Engineer: This site mixes exposed aromatic rings with charged side chains, so a binder must cover greasy surface while giving polar groups partners. The target is a purine catabolism PurC-like domain-containing protein from Pseudomonadota.

Target: MPLRISDIVNLPELRTRIFAGSKGIHNTLSWAHVCELSDPTEWLGEGHLLMTTGIGIPKKPKVQAKYIERLSQAGLAGMMIGENMQAPEDLSALAEAAEKFNFPILMTEYGVPFASVTRAVYDAERQ

Starting nanobody: QVQLQESGGGLVQAGGSLRLSCVASGRGSSIIDVVWFRQAPGKERKFVAAIFVDRTRYAESVKGRFTISRDNAKNTVHLQMNSLKPEDTAVYYCHSAGDDGQGAYWGKGTQVTVSS

Here is the predicted structure of the unmutated complex.
Amino acid sequence: MPLRISDIVNLPELRTRIFAGSKGIHNTLSWAHVCELSDPTEWLGEGHLLMTTGIGIPKKPKVQAKYIERLSQAGLAGMMIGENMQAPEDLSALAEAAEKFNFPILMTEYGVPFASVTRAVYDAERQ
Amino acid sequence: QVQLQESGGGLVQAGGSLRLSCVASGRGSSIIDVVWFRQAPGKERKFVAAIFVDRTRYAESVKGRFTISRDNAKNTVHLQMNSLKPEDTAVYYCHSAGDDGQGAYWGKGTQVTVSS
Repeated sequence: MPLRISDIVNLPELRTRIFAGSKGIHNTLSWAHVCELSDPTEWLGEGHLLMTTGIGIPKKPKVQAKYIERLSQAGLAGMMIGENMQAPEDLSALAEAAEKFNFPILMTEYGVPFASVTRAVYDAERQ
Repeated sequence: QVQLQESGGGLVQAGGSLRLSCVASGRGSSIIDVVWFRQAPGKERKFVAAIFVDRTRYAESVKGRFTISRDNAKNTVHLQMNSLKPEDTAVYYCHSAGDDGQGAYWGKGTQVTVSS
């Protein structure tokens, strides 16, 4: 059975919740990567979960919306933001775009290592 | 805190080979995934190759010429670069997450110069 975004949310040790785009929680997922570049779509695509501290997320609402559109159109399975790190304070436009494109945005509690999420994806993929 | 260090760069003639290494050290340095990027002067960093435990991916421009591999005993990832071309000239960076928190890390880079 393919791994899905909802499976990440359902692993309690990862302390990860859906923030927006919940209609996309069944997107299939095969790889998770940390990427702090402003445009990760050059190398991330189909079935990938983008993990970020939020530093690459633009502050301006229209740019936030285009950022989500670009990720969705590149085929990413979703994105995960580390809570209380470097994301802009106002993510309302990001969330609105996530709902428009059915692009799931996850929030992971501060202190959960990105490598733990990567490991969970790897372990599930091999089963 | 994780620290990444690249090595193995240098000057080589077209058609030659180089082997880059990315060594992780520090707390939480048991890295699972490593991505190599390269940056030519005045350009953005571009994806080269990635390894996720035992799976590999390559940029189309390097498939068949570059091989990424992992030595878990040494916590090291290698990039074997064969049949080098002048367009491969760049600073090469490794990038990874640590397991010391929600950190993401870059190495300082190693210069690769391919002369025609």

How do they meet?

Analyst: Structures and outcomes alike come from computation, not experiment. Numbering is sequential along each chain, without an antibody scheme. The binder's CDR1 loop meets target His33, Thr118 and Arg119, CDR2 covers target Trp31 and Tyr122, and CDR3 reaches target Val34, Met85 and Phe114. Its framework lies against target Leu37 and Trp43.

Engineer: What does D33E in CDR1 do?

Analyst: It is predicted to strengthen binding and becomes the baseline, the design that further mutations build on. Binder Asp33 hydrogen-bonds to target His33. Glutamate keeps that bond, rests against the ring and also bonds to target Trp31, probably because its extra methylene extends the carboxylate's reach.

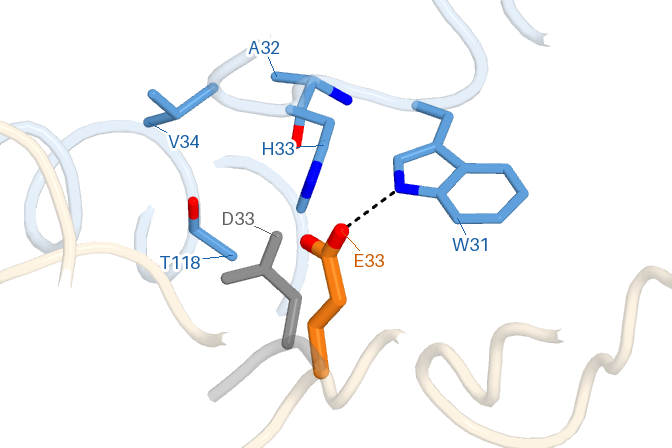
D33E near target Trp31 and His33, with the old side chain gray, the new one orange and target residues blue. Dashes in these pictures mark polar contacts in a single prediction; the text follows the consensus of the predictions, so the two can differ.

Engineer: And A97Q in CDR3?

Analyst: Predicted binding is about the same, so alanine stays. Both side chains touch target Phe114 and Ala115. Glutamine adds target Val34 and hydrogen-bonds to target Thr118 and the Ala115 backbone, but the cost of stripping water from its amide may cancel those gains.

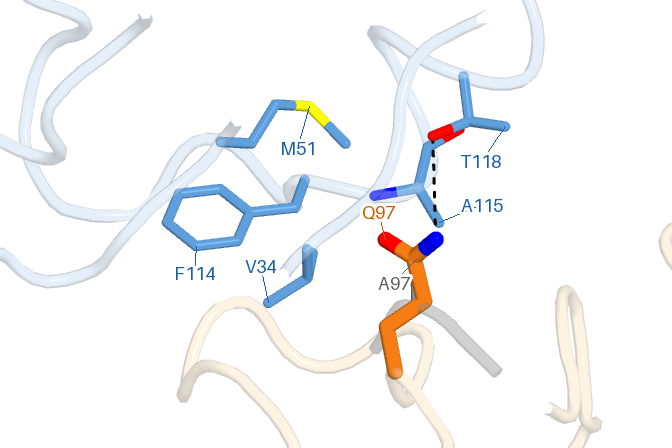
A97Q beside target Val34, Phe114, Ala115 and Thr118.

Engineer: What about G98F, next along the loop?

Analyst: The modelled interface holds level, and the baseline stands. Binder Gly98 shares a backbone hydrogen bond with target Ala115, which phenylalanine only grazes. New contacts elsewhere, including binder Ile32 against that alanine, may compensate.

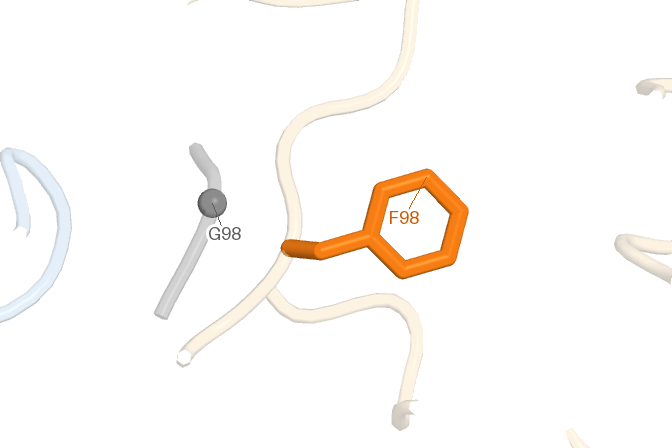
G98F, with no target residue close enough to draw.

Engineer: How does H95W/G98W/G101W fare in CDR3?

Analyst: The modelled interface deteriorates, and the set is dropped. Binder Trp95 and Trp101 turn glancing contacts into packing, on target Val34 and around target Met85 and Pro113 respectively. However, binder Trp98 loses the backbone bond to target Ala115, and binder Ala104 leaves target Val34. No single tryptophan can be blamed.

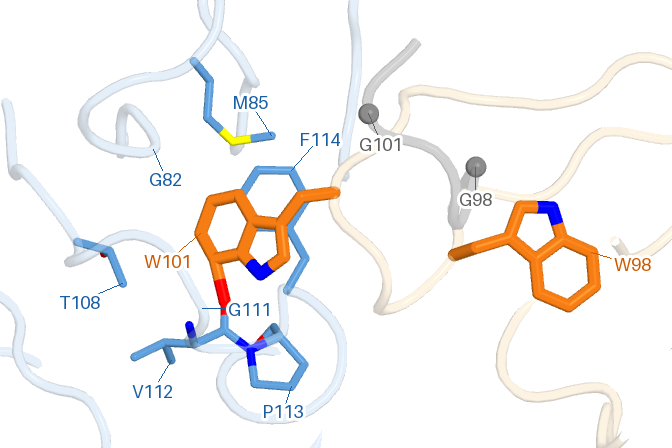
G101W and G98W, with the old binder laid onto the new pose and target Met85, Pro113 and Phe114 drawn.

Engineer: What happens with G98A?

Analyst: This is predicted to weaken binding, so glycine remains. Alanine trades the backbone bond for faint contact with target Pro113 and Ala115, while binder Arg55 and Arg57 lose contacts with target Ser30 and Trp31 respectively. Phenylalanine loses the same backbone bond without penalty, so that loss alone cannot explain it.

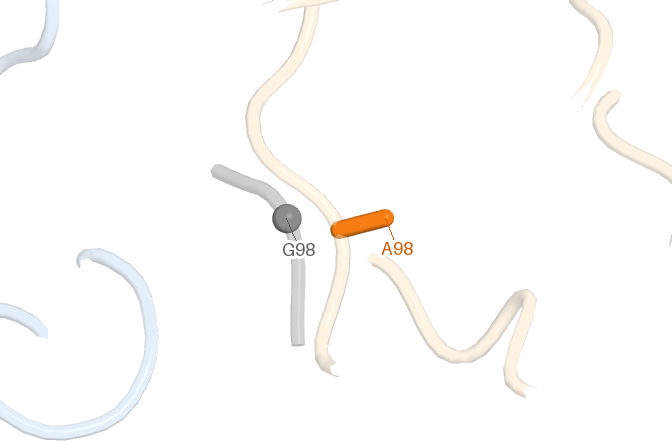
G98A, with no target residue within drawing range.

Engineer: And I31L/F52Y/Q102P, spread across the three loops?

Analyst: The modelled interface improves, and all three enter the baseline. Binder residue 31 has no lasting target contact either way. Binder Tyr52 keeps target Trp31 and exchanges Val121 for His33. Binder Pro102 replaces a hydrogen bond to target Tyr110 with packing against Met85, Tyr110 and Phe114. Fitting rings against these exposed side chains plausibly helps, though the contributions cannot be separated.

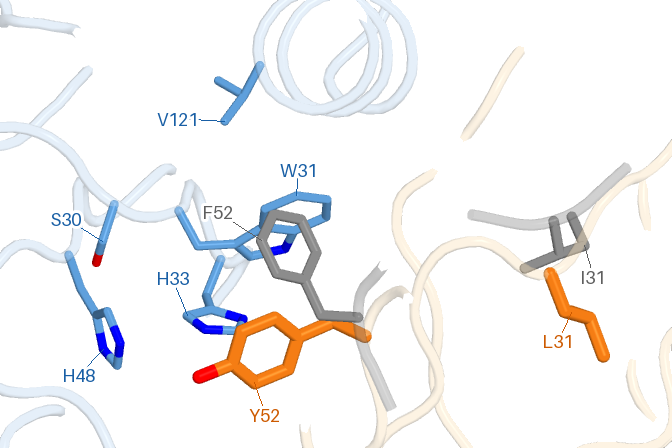
F52Y and I31L, shown with target Trp31, His33 and Val121.

Engineer: What does D100Y do in CDR3?

Analyst: It is predicted to weaken binding and is discarded. Either side chain merely brushes target Pro113, but neighbouring binder Gly101 loses its backbone hydrogen bond to target Phe114, suggesting an indirect cost through loop shape.

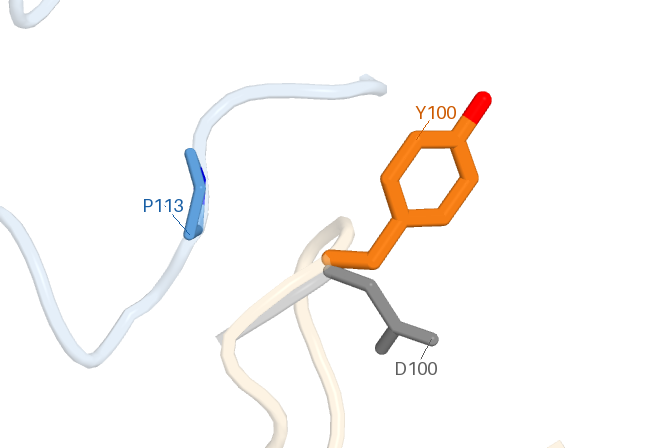
D100Y beside target Pro113.

Engineer: How about V53F/A97I/G101H, in CDR2 and CDR3?

Analyst: Together they are predicted to strengthen binding and are carried forward. Binder Phe53 keeps valine's contacts with target Trp31 and Tyr122 and extends to Thr118 and Arg119 on the helix. Binder Ile97 adds target Val34 to Phe114 and Ala115, and binder Asp99 gains a salt bridge to target Arg119. Binder His101 only skims target Pro113, and the backbone bonds from binder positions 98 and 101 disappear. Fuller hydrophobic coverage and the charge pair may outweigh those losses.

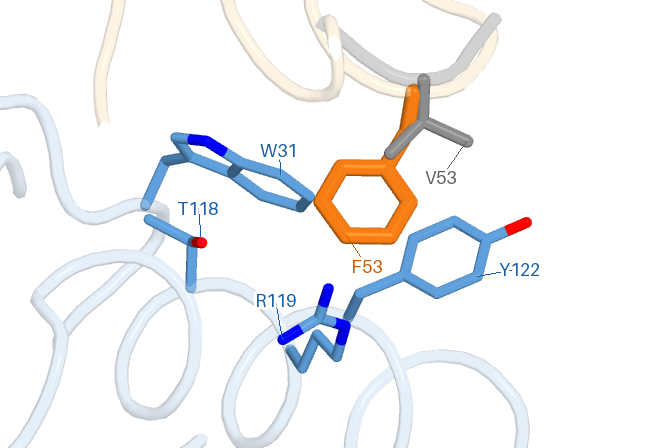
V53F among target Trp31, Thr118, Arg119 and Tyr122, with the old binder laid onto the new pose.

Engineer: What comes of Y52M/R57A/P102F, in the same loops?

Analyst: The modelled interface deteriorates sharply, so none is kept. Binder Met52 swaps target His33 for Thr118, and binder Phe102 spreads further around target Met85 than proline does. Binder Ala57 gives up arginine's hydrogen bonds to target His33 and the Trp43 backbone, along with its packing on Trp43. The salt bridge from binder Asp99 also goes. These polar losses are plausible causes, but this round isolates nothing.

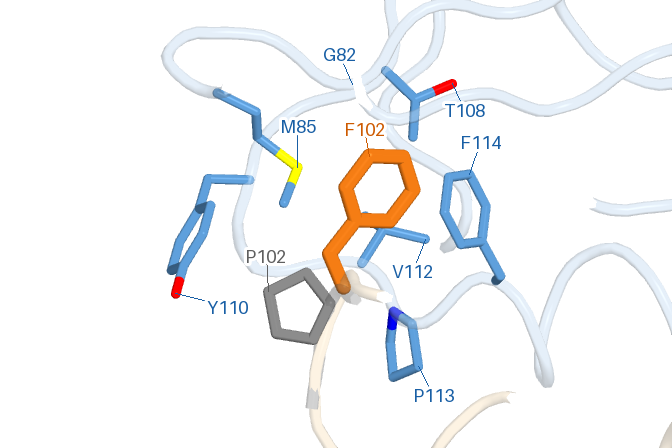
P102F among target Met85, Tyr110, Val112 and Phe114.

Engineer: And S30V/D99H/P102F, in CDR1 and CDR3?

Analyst: That combination is predicted to weaken binding, leaving the baseline in place. Binder residue 30 stays off the target. Binder Phe102 again broadens its contacts, now with backbone bonds to target Tyr110 and Val112. Binder His99 touches target Ala115 but forfeits the salt bridge to target Arg119, which may matter more than the added surface.

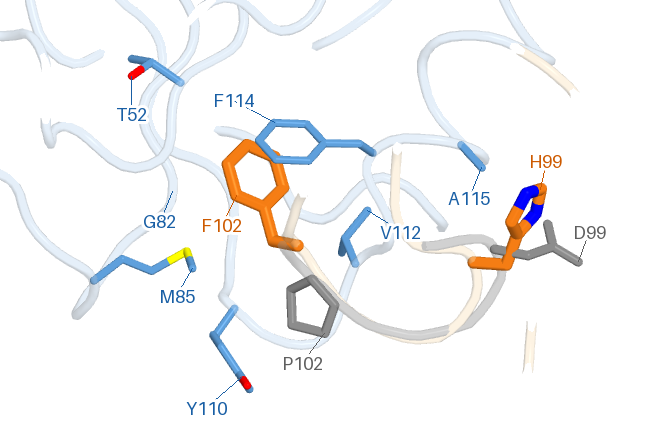
P102F and D99H with target Met85, Tyr110, Val112 and Ala115.

Engineer: What does R57Y do alone?

Analyst: It is predicted to weaken binding greatly, so arginine stays. Tyrosine leans on target Trp31 but abandons target His33 and Trp43. Binder Phe53 also loses target Trp31, and binder Asp99 its salt bridge. Arginine's long reach and hydrogen-bond donors seem to suit this spot in a way the ring does not.

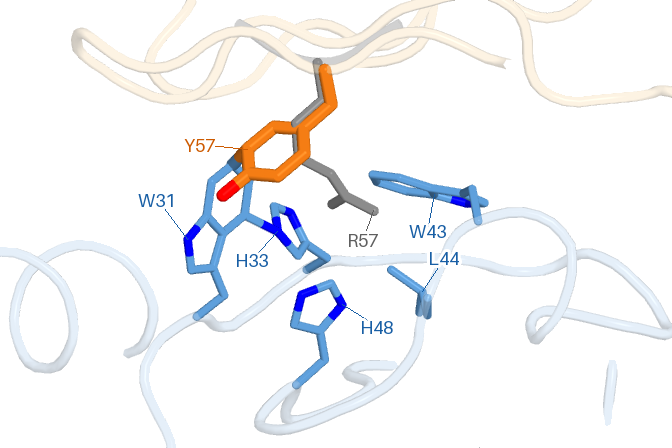
R57Y near target Trp31, His33, Trp43 and His48.

Engineer: What about the reversion E33D?

Analyst: The modelled interface deteriorates, and glutamate is retained. Both acids touch and hydrogen-bond to target His33, so the local contacts do not explain it. Binder Arg55 loses target Trp31 and binder Asp99 loses target Arg119, hinting that the shorter acid shifts how the nanobody sits.

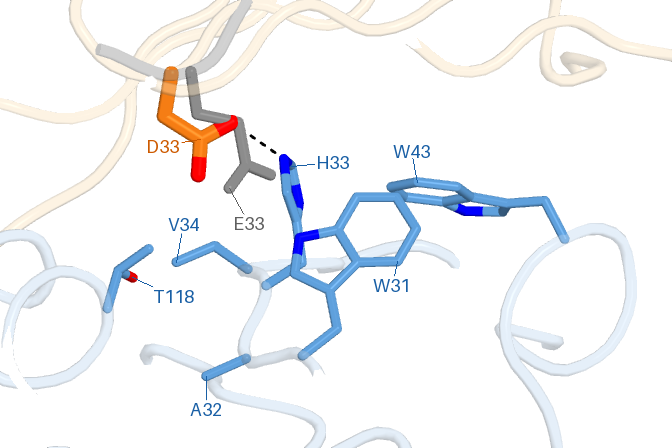
E33D beside target Trp31, His33 and Val34.

Engineer: How does D100Y fare on the present baseline?

Analyst: Predicted binding is essentially unchanged, and aspartate stays. Contact with target Pro113 remains marginal. The backbone bond from binder position 101 is already absent, which may be why this mutation now costs nothing apparent.

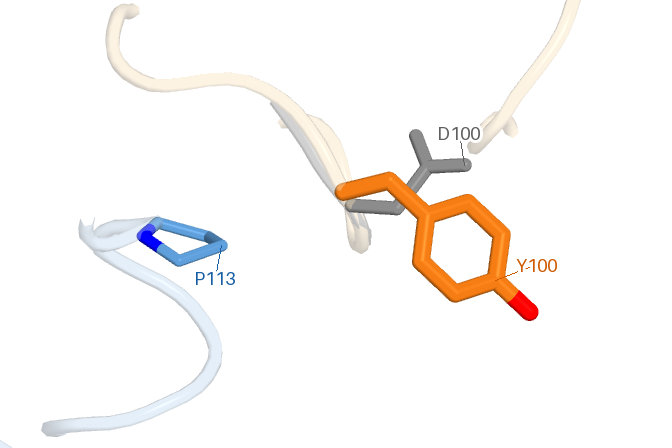
D100Y with target Pro113.

Engineer: And G98D?

Analyst: The modelled interface improves, so Asp98 joins the baseline. Like glycine here, it only grazes target Pro113 and Ala115. Elsewhere, binder Ile32 gains target Ala115 and binder Phe47 settles against target Glu42, while binder Phe37 loses target Trp43. The benefit may be indirect, since the aspartate's own contacts do not account for it.

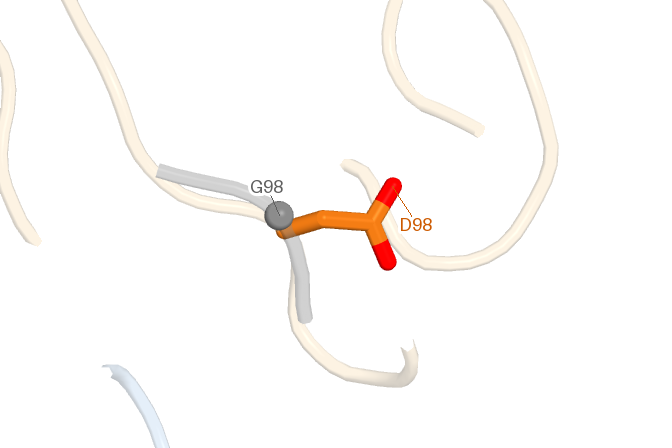
G98D, with no target residue near enough to show.

Engineer: What happens with the reversion F53V?

Analyst: It is predicted to weaken binding substantially, so phenylalanine stays. Valine still meets target Trp31 and Tyr122 but falls short of Thr118 and Arg119, and binder Ile32, Arg55 and His95 lose contacts too. This round isolates position 53, where the ring probably matters because it spans the target's strand and helix more fully.

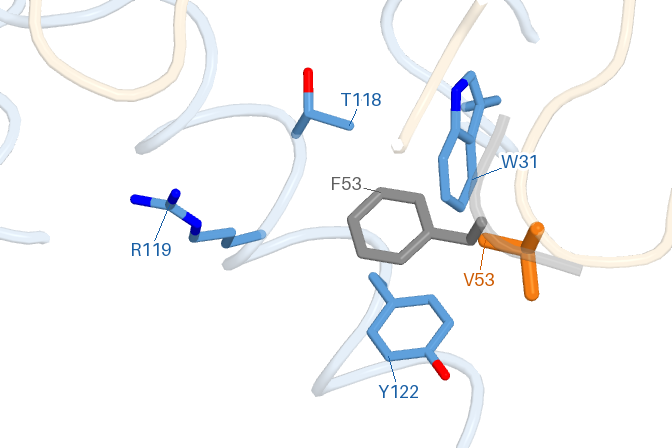
F53V among target Trp31, Thr118, Arg119 and Tyr122.

Engineer: And E33D/I97A/H101G?

Analyst: The modelled interface deteriorates severely, and the baseline is kept. Binder Asp33 still bonds to target His33 but no longer rests against it. Binder Ala97 loses target Phe114 and Ala115 and scarcely reaches Val34, while binder position 101 makes only light contact either way. Lost packing is a likely cause, although only E33D has been shown to be unfavorable alone.

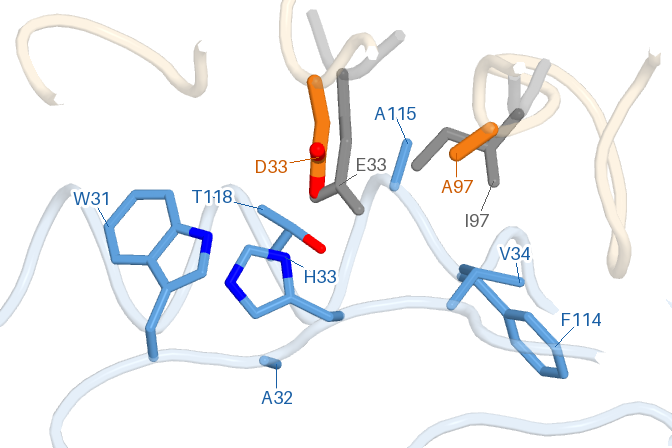
E33D and I97A with target His33, Val34, Phe114 and Ala115.

Engineer: Which design comes out best overall?

Analyst: The one carrying I31L/D33E/F52Y/V53F/A97I/G98D/G101H/Q102P. It is predicted to bind far more strongly than the start, and its interface is modelled with confidence.

Its sequence: QVQLQESGGGLVQAGGSLRLSCVASGRGSSLIEVVWFRQAPGKERKFVAAIYFDRTRYAESVKGRFTISRDNAKNTVHLQMNSLKPEDTAVYYCHSIDDDHPGAYWGKGTQVTVSS

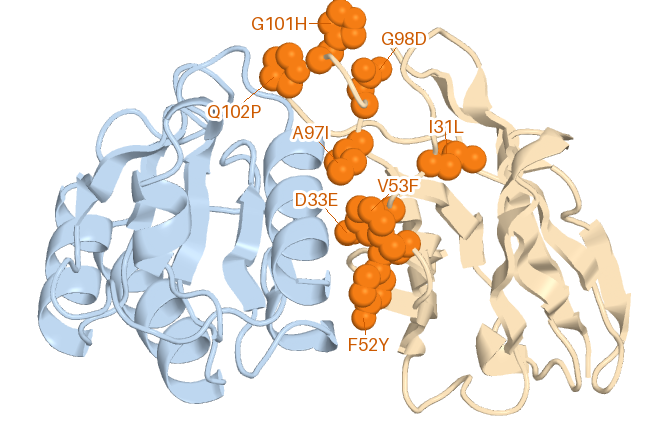
The whole final complex, with the target pale blue, the binder pale orange and side chains that differ from the start as orange spheres.

Engineer: What does this target want from a binder?

Analyst: The predictions most clearly favor three binder residues: a long acid, Glu33, against target His33; an aromatic Phe53 between target Trp31 and the helix; and Arg57, hydrogen-bonding to target His33 and the Trp43 backbone. Support for binder Tyr52, hydrophobic Ile97, compact Pro102 and acidic Asp99 opposite target Arg119 is less direct, because those residues enter or leave only in combinations. The binder framework supplies Phe37 against target Leu37, Phe47 against target Trp43 and Lys46 paired with target Glu42, all untested by mutation.

The predictions disfavor shortening binder residues 33 or 53 and replacing Arg57. Adding large aromatics to CDR3 brings no modelled gain in these rounds, even where they cover more surface, so new contacts are best weighed against the hydrogen bonds and salt bridges they displace.